Client: A phenylalanine on one of this leucine-rich repeat protein's helices touches several residues of my nanobody. What suits the surface around it?

The target: MIPTDLYRYSPEQRQALADDPTTSPALLRQLAGDSLTWIKVSVASNPSTPEDVLCDLAHTGDTLLRLMIAENPSTPSDLLDELSLTDDPDILFALLTHPHTSDSLARSLGKRLHHIEQARG

The starting nanobody: QVQLVESGGGLVQAGGSLRLSCAASGRTDSINAMGWFRQAPGKEREFVAAIIPIVDLPYYADSVKGRFTISRDNAKNTVYLQMNSLKPEDTAVYYCAALTQPGRGRLASRYDYWGQGTQVTVSS

Consultant: The structures and binding effects here are all computed, not measured. Numbering runs sequentially along each chain, without an antibody scheme. That ring is the target's Phe93, and we can compare each mutant with the parent, the best design so far.

Client: Take Ile54Arg with Arg110Gly. In CDR2, Ile54 grazes target Leu96, Asp103 and Ala106; in CDR3, Arg110 forms a salt bridge with target Glu71.

Consultant: Predicted affinity increases greatly, and this becomes the parent. Gly110 has no steady contact, but Arg54 pairs with the target's Asp103 and hydrogen-bonds to its backbone at His98, Thr101 and Ser102. That probably helps, though this mutant cannot separate the edits.

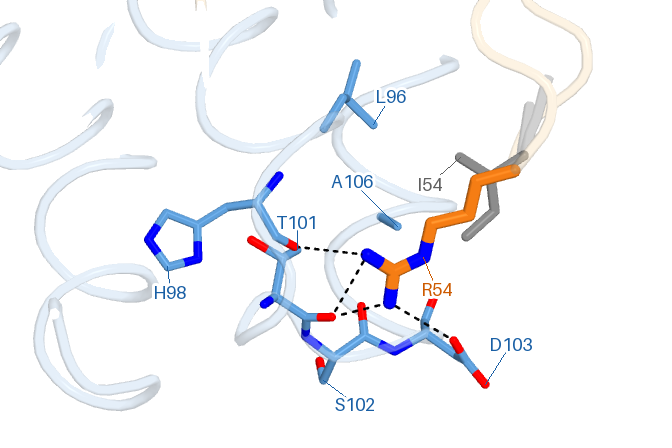
Ile54Arg near target Asp103, with the old side chain gray, the new one orange and target residues blue. Throughout, dashed lines are the polar contacts of just the one model drawn; the text counts only contacts that most of the models share.

Client: And Ile52Val? This CDR2 isoleucine rests against target Phe93 and Leu96.

Consultant: It is expected to hurt. Valine reaches both, but being shorter may fill the space less well. Arg54 also loses its bond to target His98.

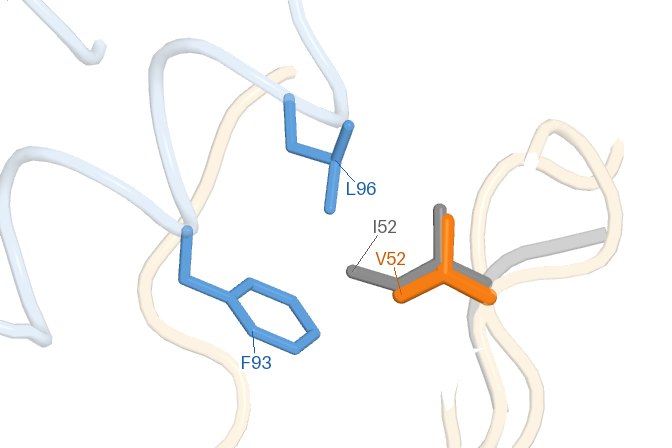
Ile52Val beside target Phe93 and Leu96.

Client: Pro102 in CDR3 nestles among target Glu71, Pro73, His98 and Pro99. What about Pro102Leu?

Consultant: The modelled interface deteriorates sharply. Leucine keeps only the two prolines, and binder Asn32 loses its hydrogen bond to target Thr97. Proline's compact ring probably both fits the niche and braces the loop.

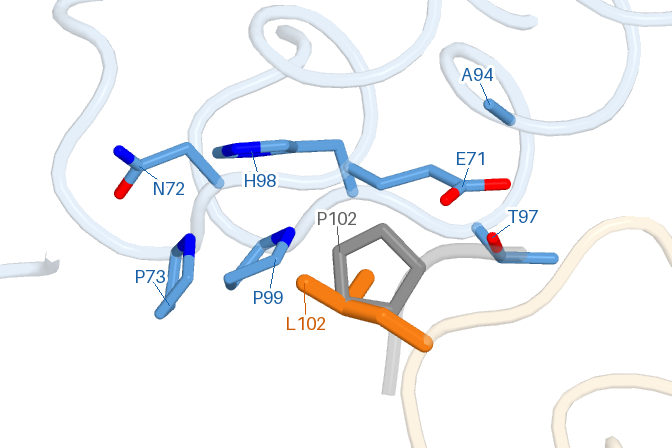
Pro102Leu among target Glu71, Pro73, His98 and Pro99.

Client: Gly105Lys, where CDR3 just brushes target Phe93?

Consultant: The calculation strongly disfavors it. Lysine lies against the ring while binder Ala33 loses contact with it, which suggests crowding.

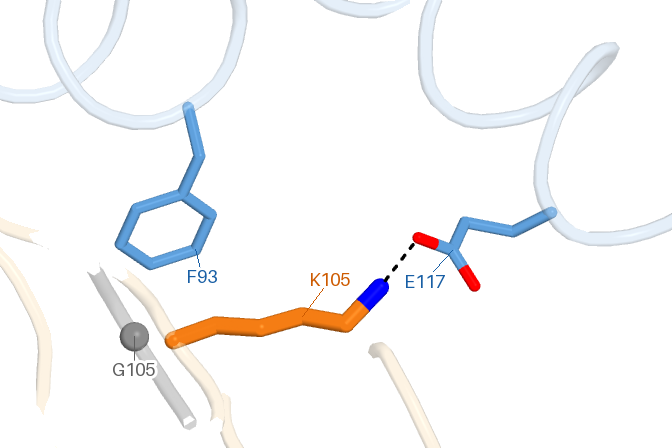
Gly105Lys near target Phe93 and Glu117.

Client: In CDR1, Asn32 touches target Thr97 and hydrogen-bonds to its backbone. How does Asn32Tyr fare?

Consultant: Predicted affinity is about the same, so the parent stays. Tyrosine gives up the bond but touches target Thr97 and Pro99, perhaps an even trade.

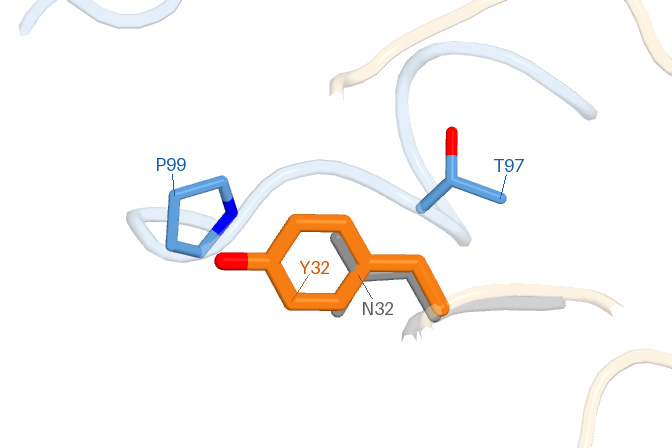
Asn32Tyr beside target Thr97 and Pro99.

Client: What of Ala33Thr with Tyr59Gln? Both original residues contact target Phe93, and Tyr59 in CDR2 also meets Glu117.

Consultant: Together they are predicted to weaken binding greatly. Thr33 still touches the ring, whereas Gln59 keeps only Glu117. Polar groups may suit this hydrophobic patch poorly, but neither edit can be blamed alone.

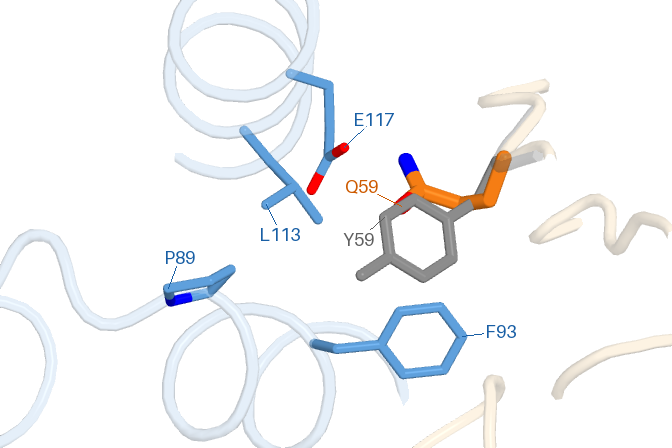
Tyr59Gln near target Phe93 and Glu117.

Client: Gly105Asn, at that glycine skimming target Phe93?

Consultant: The modelled interface deteriorates. Like lysine, asparagine meets the ring as Ala33 loses it, and binder Gly103 drops a backbone bond to target Ala94. There seems to be little room for a side chain.

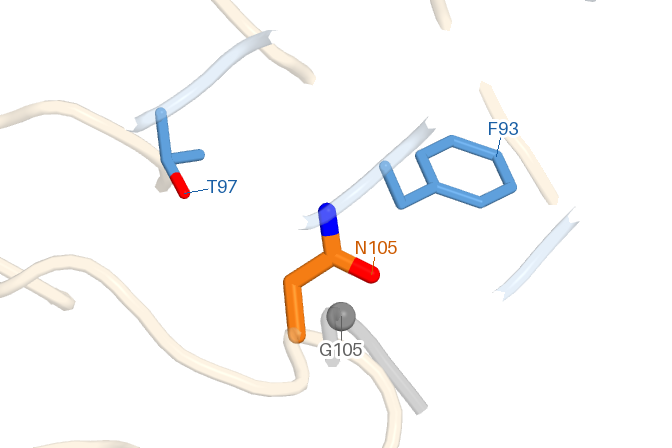
Gly105Asn near target Phe93 and Thr97.

Client: Suppose Ala33, against target Phe93, changes alone, as Ala33Val.

Consultant: Predicted affinity decreases. Valine keeps that contact, but binder Arg54 and Leu57 lose target His98 and Leu113, respectively. The added bulk may nudge CDR2 out of place.

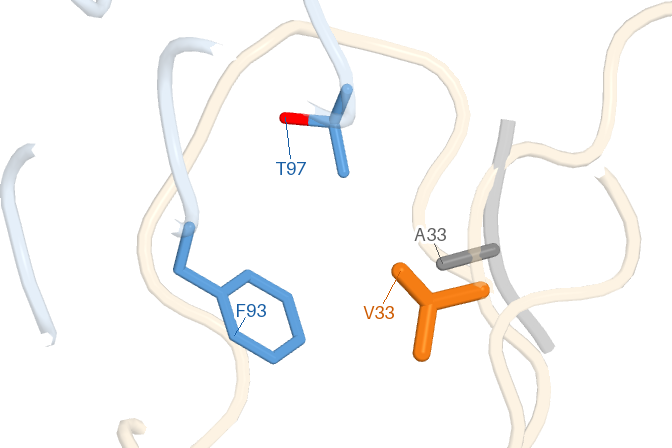
Ala33Val beside target Phe93 and Thr97.

Client: Leu99 in CDR3 leans on target Thr97. What does Leu99Asn do?

Consultant: It is disfavored by the calculation. Asparagine hardly reaches Thr97, and binder Arg54 and Gly103 each lose a hydrogen bond. Leucine's nonpolar surface probably helps seat the loops.

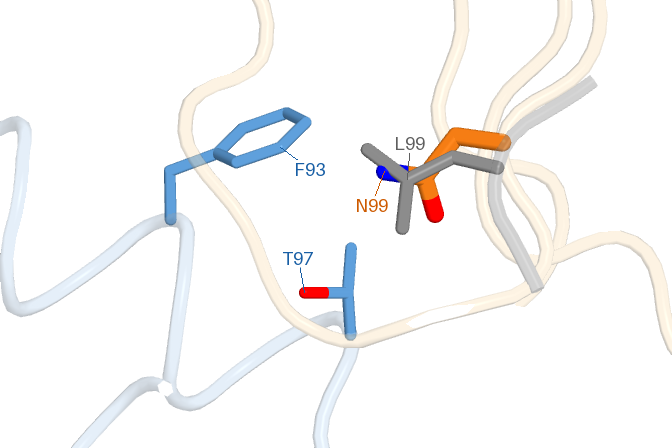
Leu99Asn near target Phe93 and Thr97.

Client: Arg104Lys? This CDR3 arginine lies along target Leu67 and Asp90 and makes a salt bridge with Glu71.

Consultant: That is predicted to weaken binding. Lysine only skims target Glu71 and Phe93, and the bridge disappears. Charge alone seems insufficient without arginine's reach and broad, hydrogen-bonding tip.

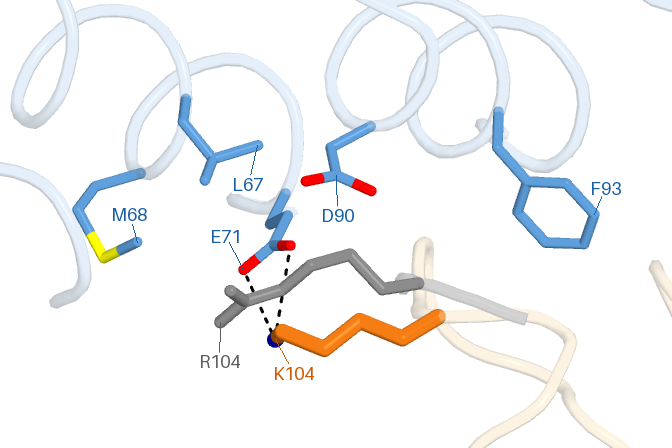
Arg104Lys near target Leu67, Glu71 and Asp90.

Client: The backbone of CDR3's Gly103 hydrogen-bonds to target Ala94 and Thr97. How about Gly103Phe?

Consultant: It is expected to hurt badly. No reliable bound arrangement emerges, so its contacts are unknown. Plausibly, a backbone this close to the target leaves no space for a ring.

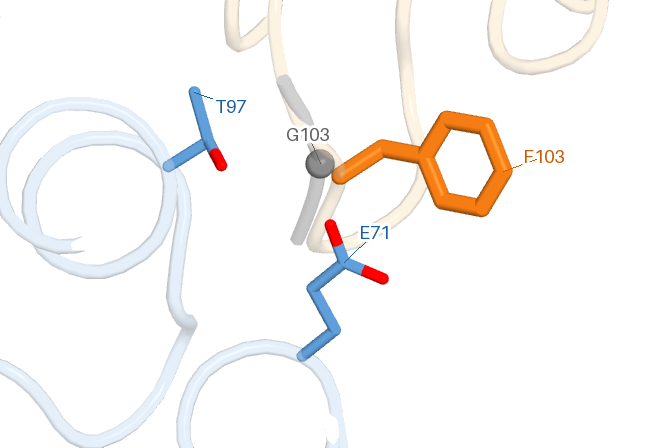
Gly103Phe near target Glu71 and Thr97.

Client: And Arg104Tyr, replacing the arginine that spans target Leu67, Glu71 and Asp90?

Consultant: Predicted affinity decreases steeply. Tyrosine retains only Asp90. As with lysine, the Glu71 bridge is gone, and a neutral ring probably suits this acidic patch even less.

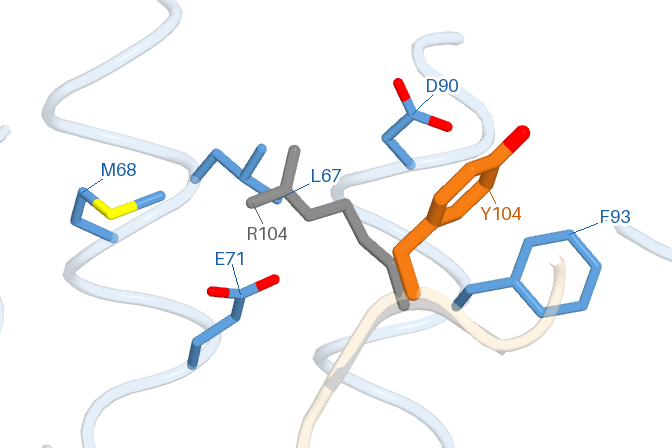
Arg104Tyr near target Leu67, Glu71 and Asp90.

Client: Leu57 in CDR2 contacts target Leu113 and His114. What happens with Leu57Ile?

Consultant: The modelled interface is essentially as good, and the parent is retained. Isoleucine keeps His114 and trades Leu113 for target Gly110, so either hydrophobic shape seems acceptable.

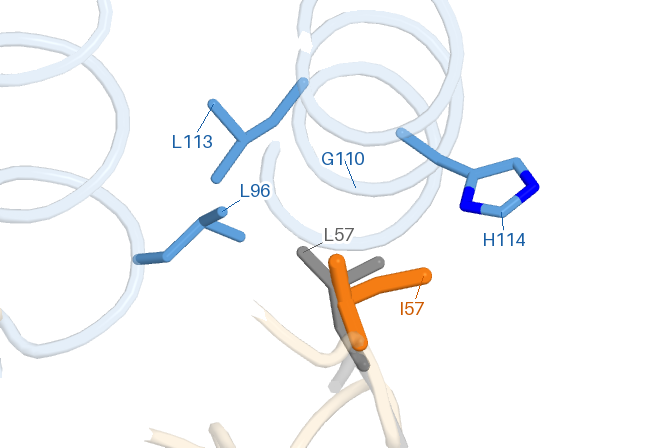
Leu57Ile beside target Gly110, Leu113 and His114.

Client: Pro53Leu? That CDR2 proline has no lasting contact with the target.

Consultant: The calculation favors it, making this the parent. Leucine has no lasting contact either, so contacts do not explain the gain. Removing proline might let the loop settle differently.

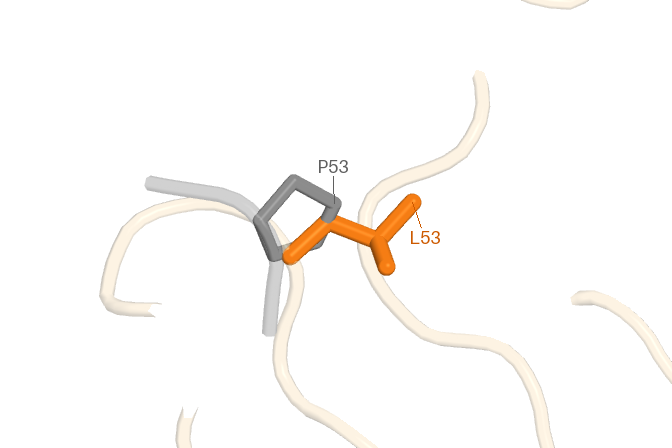
Pro53Leu, with no target residue close enough to draw.

Client: What about Arg54Pro? The arginine binds the target's Asp103 and its backbone at His98, Thr101 and Ser102, and touches Ala106.

Consultant: The modelled interface deteriorates greatly. Proline merely grazes target Leu96. It can supply neither the charge nor the hydrogen bonds, and may also distort CDR2.

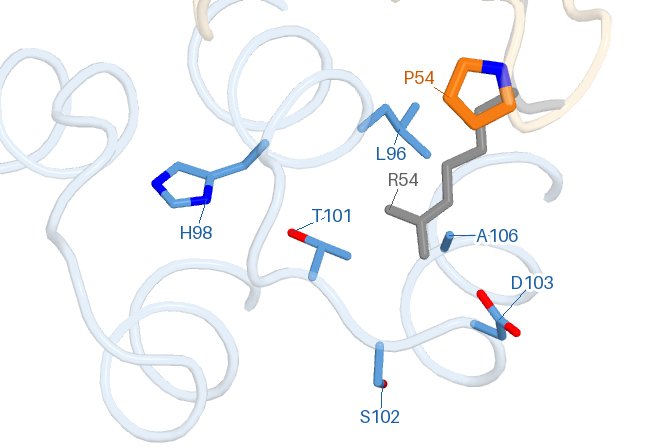
Arg54Pro near target His98, Thr101, Ser102 and Asp103.

Client: Tyr59Leu, where the tyrosine sits against target Phe93 and Glu117?

Consultant: This is predicted to strengthen binding and is carried forward. Leucine keeps both contacts. Binder Pro102 gains target Thr97, and binder Arg106 switches its salt bridge from target Asp90 to Glu117, though some other contacts are lost. A smaller hydrophobic residue may let CDR3 reseat.

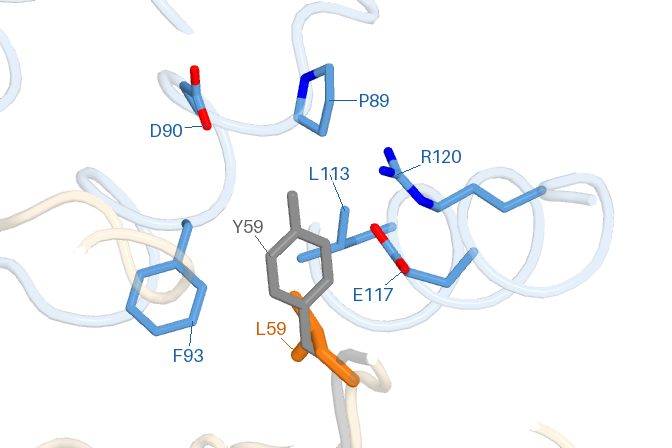
Tyr59Leu beside target Phe93 and Glu117.

Client: Consider Arg54Ile with Leu59Tyr. Arg54 now engages target Thr101, Ser102, Asp103 and Ala106, while Leu59 meets Phe93 and Glu117.

Consultant: The pair is expected to hurt considerably. Ile54 keeps only Ala106; Tyr59 keeps both partners, but binder Pro102 loses target Thr97. Both reversions probably contribute, in unknown shares.

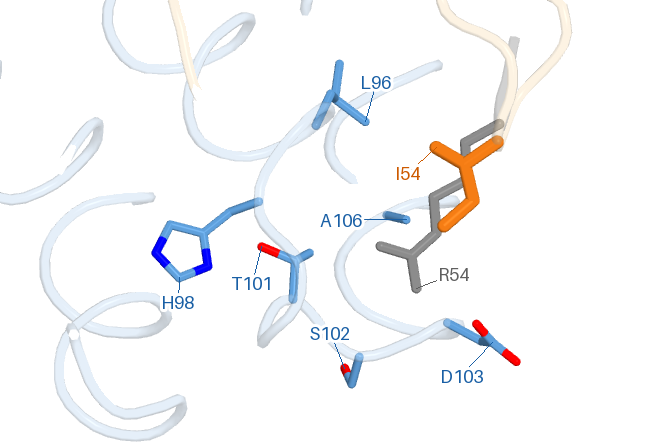
Arg54Ile near target Thr101, Ser102, Asp103 and Ala106.

Client: And Arg54Ser, at the same arginine bonded to target Thr101, Ser102 and Asp103?

Consultant: Predicted affinity decreases. Serine scarcely touches target Leu96. Although polar, it is uncharged and apparently too short to replace arginine's bonds.

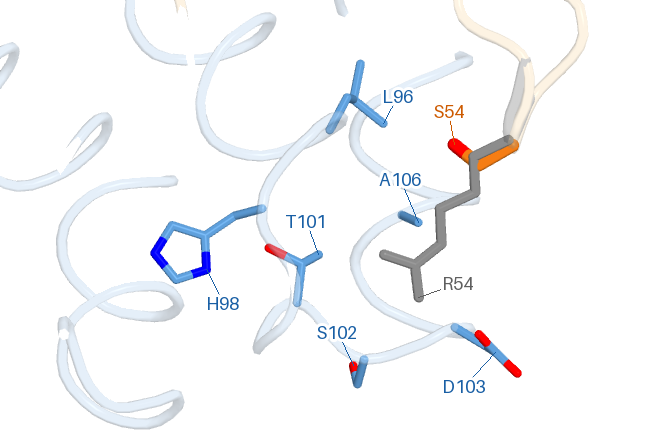
Arg54Ser near target Leu96, Thr101, Ser102 and Asp103.

Client: Which design comes out best?

Consultant: The one carrying Pro53Leu, Ile54Arg, Tyr59Leu and Arg110Gly. It is predicted to bind far more strongly than the starting nanobody, with a confidently modelled interface.

Its sequence: QVQLVESGGGLVQAGGSLRLSCAASGRTDSINAMGWFRQAPGKEREFVAAIILRVDLPLYADSVKGRFTISRDNAKNTVYLQMNSLKPEDTAVYYCAALTQPGRGRLASGYDYWGQGTQVTVSS

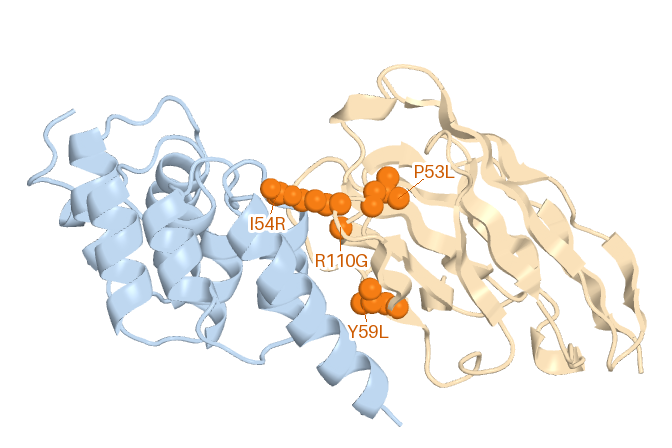
The final complex, target pale blue and binder pale orange, with side chains that differ from the start as orange spheres.

Client: So what does this target want from a binder?

Consultant: The predictions favor a closely fitted hydrophobic center with an arginine on either side. Around the target's Phe93, Leu96 and Thr97, that means a small Ala33 and nonpolar Ile52, Leu59 and Leu99 on the binder. Arg54 reaches the target's Asp103 and nearby backbone, while Arg104 pairs with its Glu71.

In CDR3, they favor Pro102 in its niche and glycine at 103 and 105, where space appears tight. Leucine is preferred to proline at binder position 53 for unclear reasons, and positions 32 and 57 tolerate the alternatives tried. The calculations argue against crowding Phe93, shortening Ile52, making Leu99 polar or replacing either flanking arginine, even with lysine at 104.